Scientist: One arginine on a strand of the target, ribosomal protein eL31 from Aeropyrum pernix, meets both chains of this antibody Fv.

The target is: MPSEGTWVYVVNLRRVYWGRRTRRAIRAVRMVREFVRRHTKADEVVIDNELNNYIWSRSREKPPARVKIIVSIREEEPEEGGERIRKAVVRLAGRKLRPGRYKG

The starting binder is: VH: QVQLQQSGPRLVRPSQTLSLTCAISGDSVSSDSAAWNWIRQSPSRGLEWLGRTYYRSDWYNDYAVSVKSRITVNPDTSRNQFTLQLNSVTPEDTALYYCARHDYDSFGYYFDYWGQGTLVTVSS VL: QSALTQPASVSGSPGQSITISCTGTSSDVGGWDYVTWYQQHPDKAPKVLLYEVSNRPSGVSSRFSGSKSGNTASLTISGLQAEDQADYHCSSYTYDSTWVFGGGTKLTVL

Folding the sequences together gives this model.
């Protein structure tokens, strides 16, 4: 995986409907986070409020079946030193953006 | 070409509600590719983002903490516009108010189109 | 008080290079790559110069460049021209899904 860059992904969230419906939106957000960790090897994942709001938009029981996201990857040094960490910041993508690599 | 045209009163008394309107041409307020924002500017504080409204399957708002208890931003799909309401104003709310758009279909997460600005004075 | 710190003013002579700094925190300038620079001439709305730290929109001169290190972003203007005399604002997206701005920098071209 490249060390830094920006990607657009479509995340399939349909599997959240297989479990308890009162936890579907929570699991949808978790699924996005785990998707990003798997595809980018990020140590930390930051989910933007607009993306979170979209996932919760109808109810905690009715998250969207798919969501398009923009993921930006960067490596950072902690403020007090230590090892560099790989951070992913994730926001909601517009419908016209095609999946793929866009920067980096 | 997107254009934003502002309107609303320019003088508001303390404790009243400031109301401004931003009319949109060249885009739709209900576009799922954009968000509609209010930003103000004063000599003492510079530019200050106040809040936004946007449509993605439903309507959403995000507001700056500093004004969250007093602000409402509403879309009006029939007139293709959005409004700012700021309650209980004080002279500290005197500023040049802008409406602005940002676009979700690009990686540039910035305000690409701005209204002309409305100077609102809060004074007895 | 603005959330991001910029110098109040800078000046330079035509043809010189100048740099304007914008310092924030690990939850804004250091957290997201959504640092934007706006140019504002008197009685005009701000106009974007650079987005995502260093990208120029179409129509913006290559004399404008940007960078970021830690919690500080920088705008560099090379080959100063008289029309560069304006106010310059930085902004950043935050982990709270809000925008913050610097206090602005007045550039005087001598």
């Amino acid at each position: 995986m490249p060390s830094e860059g920006t990607w657009v992904y479509v995340v399939n969230l349909r599997r959240v409907y297989w479990g308890r419906r009162t936890r579907r939106a929570i699991r949808a957000v978790r699924m996005v986070r785990e998707f990003v960790r798997r595809h980018t090897k990020a140590d930390e994942v930051v989910i933007d409020n607009e993306l979170n709001n979209y996932i919760w938009s109808r109810s905690r029981e009715k998250p969207p079946a798919r969501v398009k996201i923009i993921v930006s990857i960067r490596e950072e040094e902690p403020e007090e030193g230590g090892e560099r960490i790989r951070k992913a910041v994730v926001r909601l993508a517009g419908r016209k953006l095609r999946p793929g690599r866009y920067k980096g | 070409q997107v254009q934003l045209q502002q309107s609303g009163p320019r003088l508001v008394r303390p404790s009243q509600t400031l109301s401004l309107t931003c009319a949109i041409s060249g885009d739709s307020v209900s576009s799922d590719s954009a968000a509609w924002n209010w930003i103000r500017q004063s000599p003492s504080r510079g530019l200050e983002w106040l809040g936004r409204t946007y449509y993605r399957s439903d309507w959403y708002n995000d507001y700056a903490v500093s004004v969250k208890s007093r602000i409402t931003v509403n879309p009006d799909t029939s007139r293709n516009q959005f409004t700012l309401q700021l309650n209980s104003v004080t002279p500290e709310d005197t500023a040049l108010y802008y409406c602005a758009r940002h676009d979700y279909d690009s990686f540039g997460y910035y305000f690409d189109y701005w209204g002309q600005g409305t100077l609102v004075t809060v004074s007895s | 008080q603005s959330a991001l710190t910029q110098p109040a003013s800078v000046s330079g002579s035509p043809g010189q290079s100048i740099t304007i700094s914008c310092t924030g925190t690990s939850s804004d300038v250091g957290g997201w790559d959504y640092v934007t620079w706006y140019q504002q001439h008197p009685d005009k709305a701000p106009k974007v110069l650079l987005y995502e730290v260093s990208n120029r929109p179409s129509g913006v001169s290559s004399r404008f460049s940007g960078s970021k290190s830690g919690n500080t972003a920088s705008l560099t203007i090379s080959g100063l021209q008289a029309e560069d005399q304006a106010d310059y604002h930085c902004s950043s997206y935050t982990y709270d899904s809000t925008w913050v701005f610097g206090g602005g920098t007045k550039l005087t071209v001598l």

Colleague: That arginine is R91. Numbering runs sequentially along each chain; binder residues carry HC or LC for heavy or light chain, and unmarked residues are the target's. All structures and binding effects here are predictions, not experimental findings.

Scientist: HC D105 hydrogen-bonds to the backbone of R95 and K96, and LC E52 forms a salt bridge with K103. Is HC D105V + LC E52D an improvement or a regression?

Colleague: A predicted regression. The valine only grazes L97, and the aspartate has no lasting contact. Valine's side chain cannot hydrogen-bond, and aspartate may be too short to reach K103.

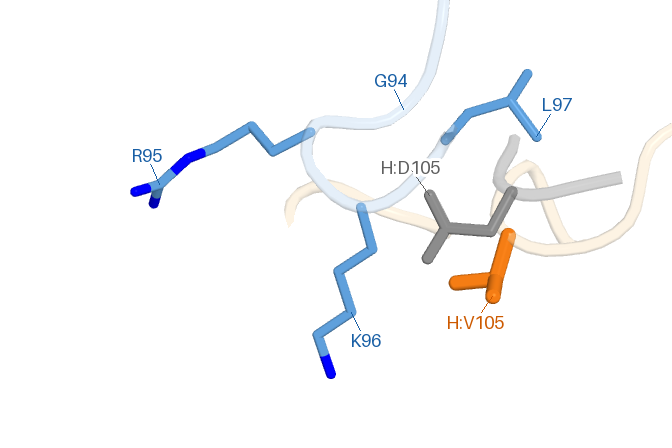
HC D105V near R95, K96 and L97, with the old side chain gray, the new orange and target residues blue. Only one of the repeated predictions is pictured each time, with dashes for its possible hydrogen bonds; the text follows the consensus of the predictions, so the two can differ.

Scientist: HC R52 pairs with E50, and HC Y54 rests against it. Is HC R52K + HC Y54K a tighter or a looser binder?

Colleague: Neither; modelled affinity about matches the baseline, our best design so far, which stays. HC K52 keeps the salt bridge, perhaps enough here, while HC K54 only brushes E50 and L92.

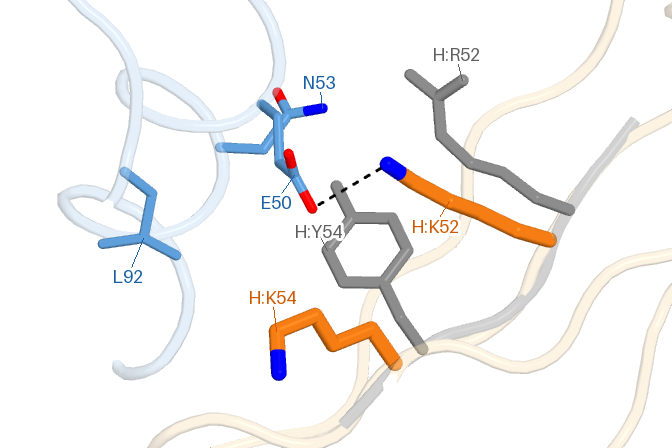
HC R52K + HC Y54K near E50, N53 and L92.

Scientist: HC N37 has no stable target contact, HC D105 holds the K96 loop, and HC S106's backbone bonds to R91. Is HC N37S + HC D105N + HC S106P an upgrade or a downgrade?

Colleague: A slight downgrade, as computed. Proline meets I70, L97 and Y102, and the asparagine's backbone bonds to R91. Losing hydrogen bonds to G94, R95 and K96 may outweigh that.

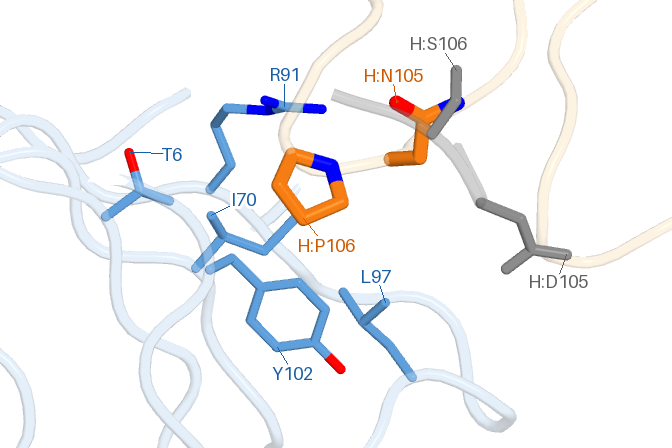
HC D105N + HC S106P near I70, R91, L97 and Y102, with the old binder overlaid on the new pose.

Scientist: Neither HC N37 nor LC S27 steadily touches the target. Does HC N37S + LC S27D improve binding?

Colleague: No, predicted binding is slightly worse. Neither replacement engages the target, so contacts don't explain it.

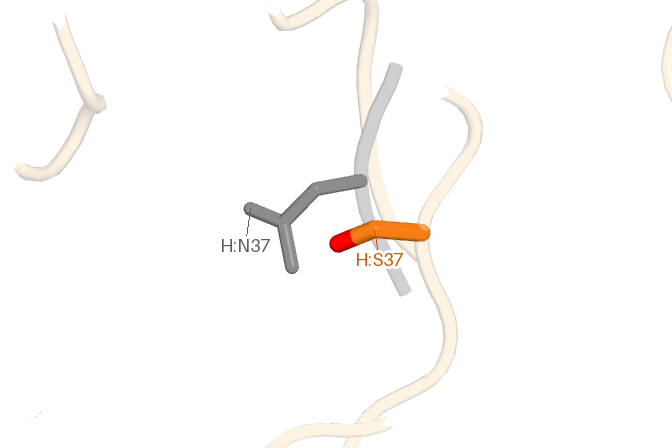
HC N37S, with no target residue close enough to draw.

Scientist: Is HC N37S + LC E52Y, which replaces K103's salt-bridge partner, an improvement or a regression?

Colleague: A predicted improvement, and the new baseline. HC S37 still makes no contact, but LC Y52 hydrogen-bonds to T6 and S72 and lies against T6 and K103. A ring with a hydroxyl plausibly suits these small polar residues and lysine's long stem, though the substitution isn't tested alone.

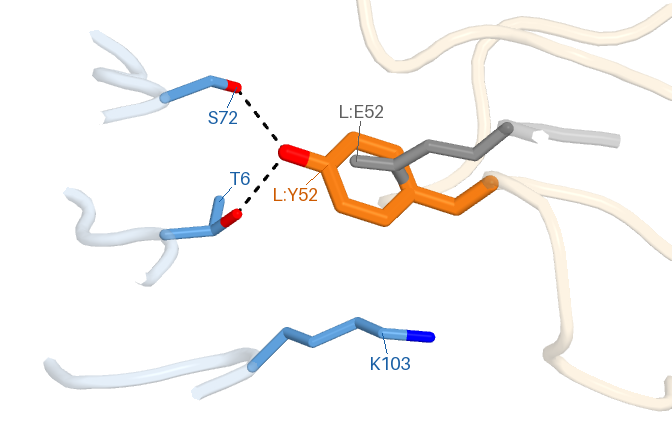
LC E52Y near T6, S72 and K103.

Scientist: LC W32 covers D48, V89 and R91, LC Y34 hydrogen-bonds to R91, and LC D96 grazes N49. Is LC W32Y + LC Y34W + LC D96S tighter or looser?

Colleague: Probably looser, in the model. LC Y32 keeps only V89, LC W34 touches S72 and R91 without the hydrogen bond, and the serine still grazes N49. LC Y52 also loses its bond to S72. The original rings may fit around R91 better.

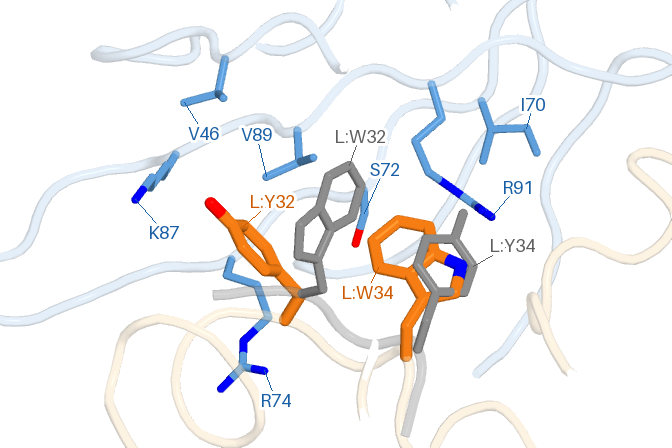
LC W32Y + LC Y34W near S72, V89 and R91.

Scientist: HC S57 skims Y54, S57 and R58, while LC Y93 hydrogen-bonds to D48. Is HC S57N + LC Y93N an upgrade or a downgrade?

Colleague: A computed downgrade. HC N57 bonds to S57 and LC N93 to R91, but D48 loses contacts, and the bonds from LC Y34 to R91 and LC Y52 to S72 disappear. The new bonds apparently don't repay that disruption.

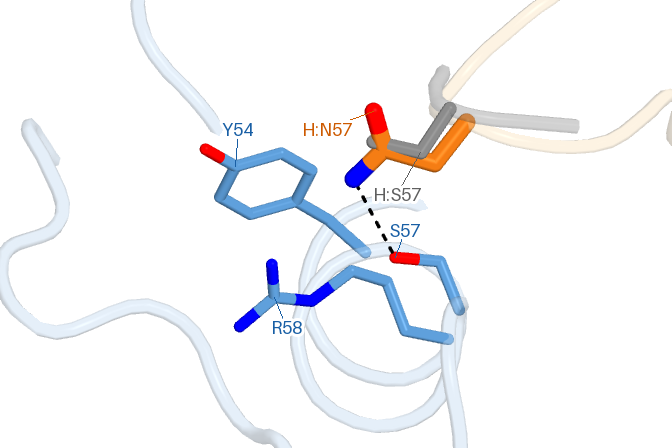
HC S57N near the target's Y54, S57 and R58.

Scientist: HC S106 now only brushes R91 and L97, and LC Y52 spans T6, S72 and K103. Does HC S106E + LC Y52E improve binding?

Colleague: No, it is expected to make binding worse. HC E106's backbone bonds to R91 and the K103 salt bridge returns, but the tyrosine's contacts go, as does HC Y104's bond to G94. Either loss could matter.

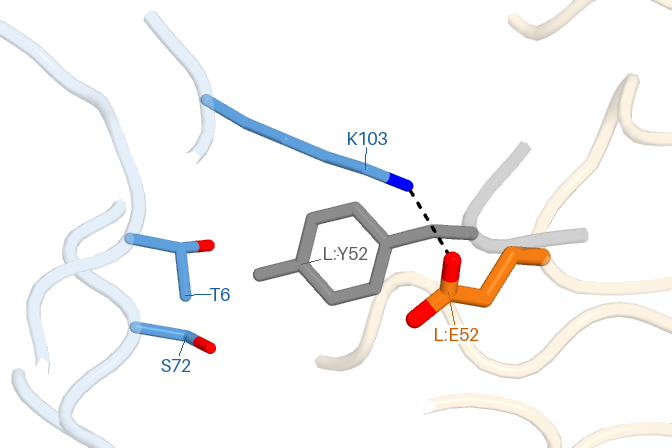
LC Y52E near T6, S72 and K103.

Scientist: Is HC S106L alone, at that same lightly engaged serine, an improvement or a regression?

Colleague: Neither; it is predicted to perform on par, so serine stays. Leucine nestles against T6, I70, L97 and Y102, but bonds to the G94 and K96 backbone are lost. As with proline, packing seems to come at that loop's expense.

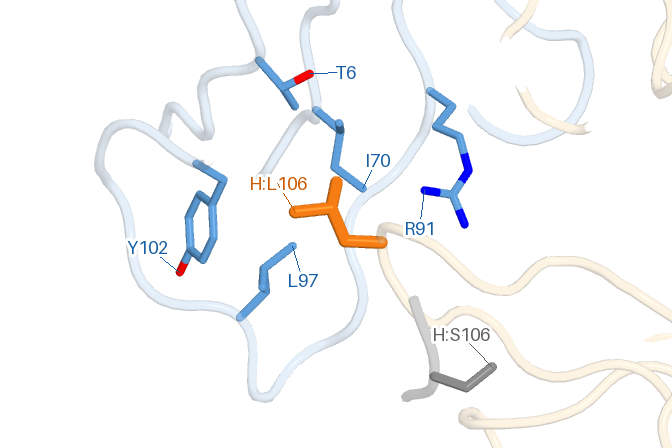
HC S106L near T6, I70, L97 and Y102, with the old binder overlaid on the new pose.

Scientist: HC D58 grazes S57, and HC F107 lies against I70 and Y102, its backbone bonded to R91. Is HC D58K + HC F107W tighter or looser?

Colleague: Tighter by prediction, and this variant becomes the baseline. Tryptophan keeps the backbone bond and reaches T6, L97, Y102 and K103, while lysine merely grazes S57. The broader ring may help, but so might the charge reversal.

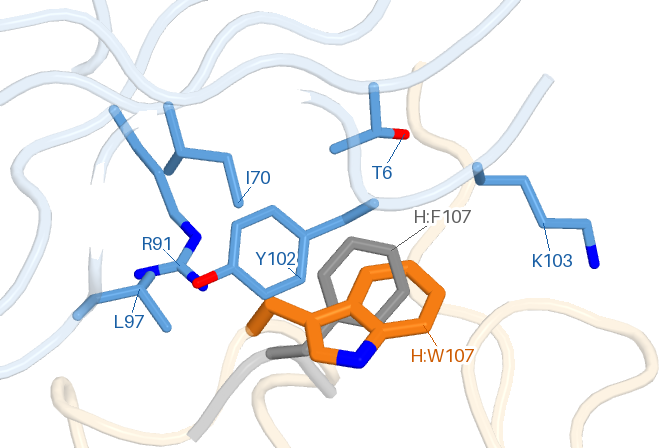
HC F107W near T6, L97, Y102 and K103.

Scientist: HC R101 has no lasting contact, and LC D96 skims N49. Is HC R101K + LC D96S an upgrade or a downgrade?

Colleague: Neither; a sideways move in the model, and not kept. Contacts are essentially unchanged.

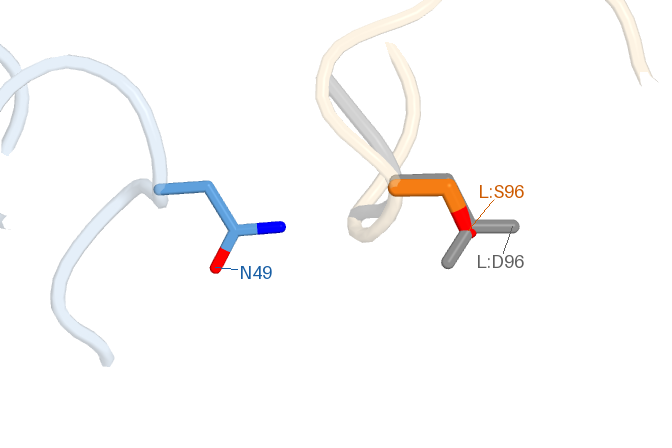
LC D96S near N49.

Scientist: HC H102 has no stable contact, HC W107 covers the patch around Y102, and LC D96 skims N49. Does HC H102Y + HC W107F + LC D96S improve binding?

Colleague: No, computed binding is worse. HC Y102 bonds to E50, the serine leaves N49, and phenylalanine keeps only T6 and Y102. The smaller ring or the bulkier tyrosine could be responsible; this variant can't separate them.

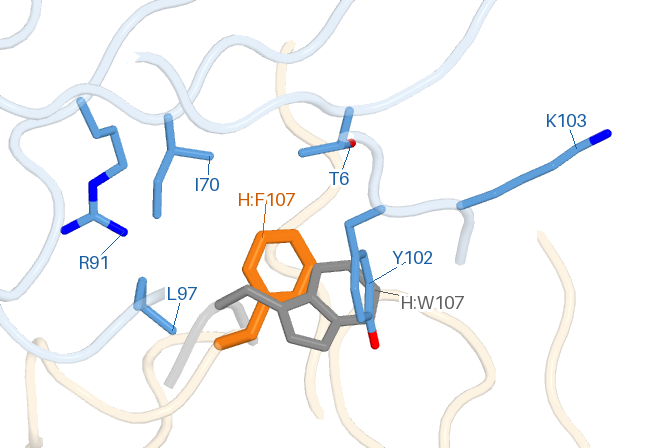
HC W107F near T6, L97, Y102 and K103.

Scientist: HC Y109 bonds to E50 and leans on R91, with HC W107 and LC D96 as before. Is HC W107F + HC Y109W + LC D96Q an improvement or a regression?

Colleague: A slight predicted improvement, giving a new baseline. Phenylalanine again keeps T6 and Y102, so it is tolerable in this company, and glutamine makes no steady contact. HC W109 rests on R91 without bonding to E50, whose salt bridge passes from HC R52 to HC R56. A larger aromatic face may suit the arginine's flat, charged end.

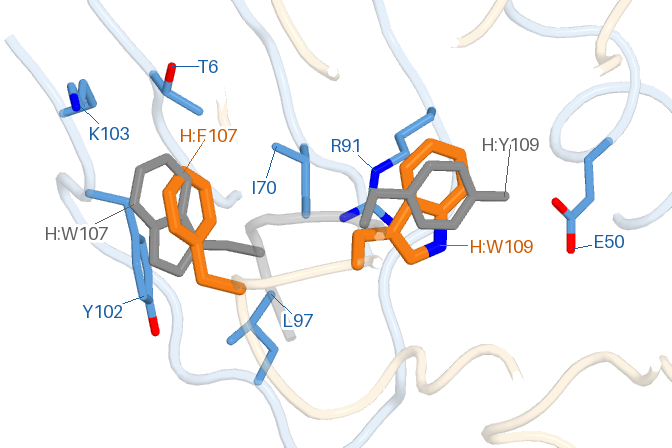
HC W107F + HC Y109W near T6, E50, R91 and Y102.

Scientist: HC W109 rests on R91, while LC S26 and LC Q96 lack steady contacts. Is HC W109Y + LC S26K + LC Q96S tighter or looser?

Colleague: Far looser, as modelled. Tyrosine regains the E50 bond, E50 switches back to HC R52, and LC S54 and LC N55 lose their bonds to K103. Neither LC replacement engages the target. This fits a preference for HC W109 without isolating it, and contacts hardly explain so large a drop.

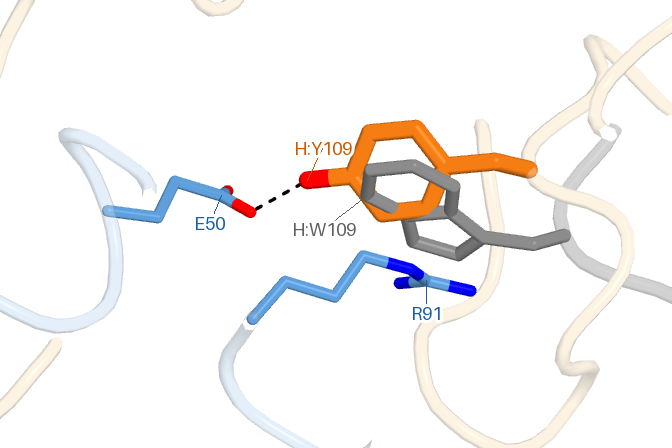
HC W109Y near E50 and R91.

Scientist: Which design comes out best overall?

Colleague: The one carrying HC N37S + HC D58K + HC Y109W + LC E52Y + LC D96Q. It is predicted to bind far better than the start, with moderate confidence in its interface.

Its sequence is: VH: QVQLQQSGPRLVRPSQTLSLTCAISGDSVSSDSAAWSWIRQSPSRGLEWLGRTYYRSKWYNDYAVSVKSRITVNPDTSRNQFTLQLNSVTPEDTALYYCARHDYDSFGWYFDYWGQGTLVTVSS VL: QSALTQPASVSGSPGQSITISCTGTSSDVGGWDYVTWYQQHPDKAPKVLLYYVSNRPSGVSSRFSGSKSGNTASLTISGLQAEDQADYHCSSYTYQSTWVFGGGTKLTVL

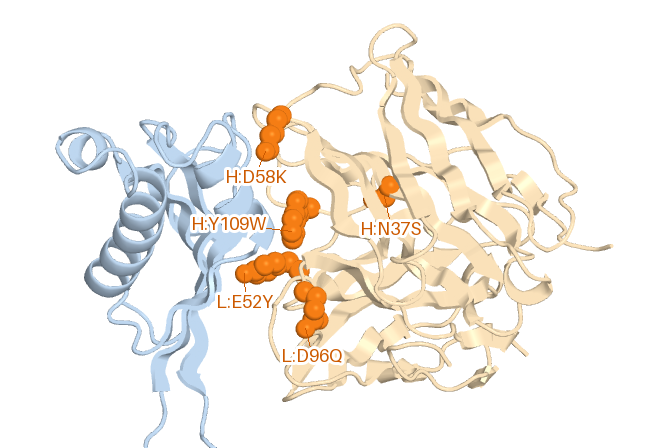
The final complex, with the target pale blue, the binder pale orange and side chains that differ from the start as orange spheres.

Scientist: What does this target want from a binder?

Colleague: The predictions favor aromatic rings around R91, from HC W109, LC W32 and LC Y34, and hydrogen-bonding tyrosines, LC Y52 against T6 and S72 and LC Y93 against D48. HC 107 can meet Y102 with phenylalanine or tryptophan. E50 keeps a positive partner, R74 and R95 pair with aspartates, and HC Y104 and HC D105 hold the backbone from G94 to K96.

They argue against trading those loop bonds for hydrophobic packing, or swapping the LC tyrosines for smaller polar or acidic side chains. Since most substitutions come in groups, these preferences remain inferences.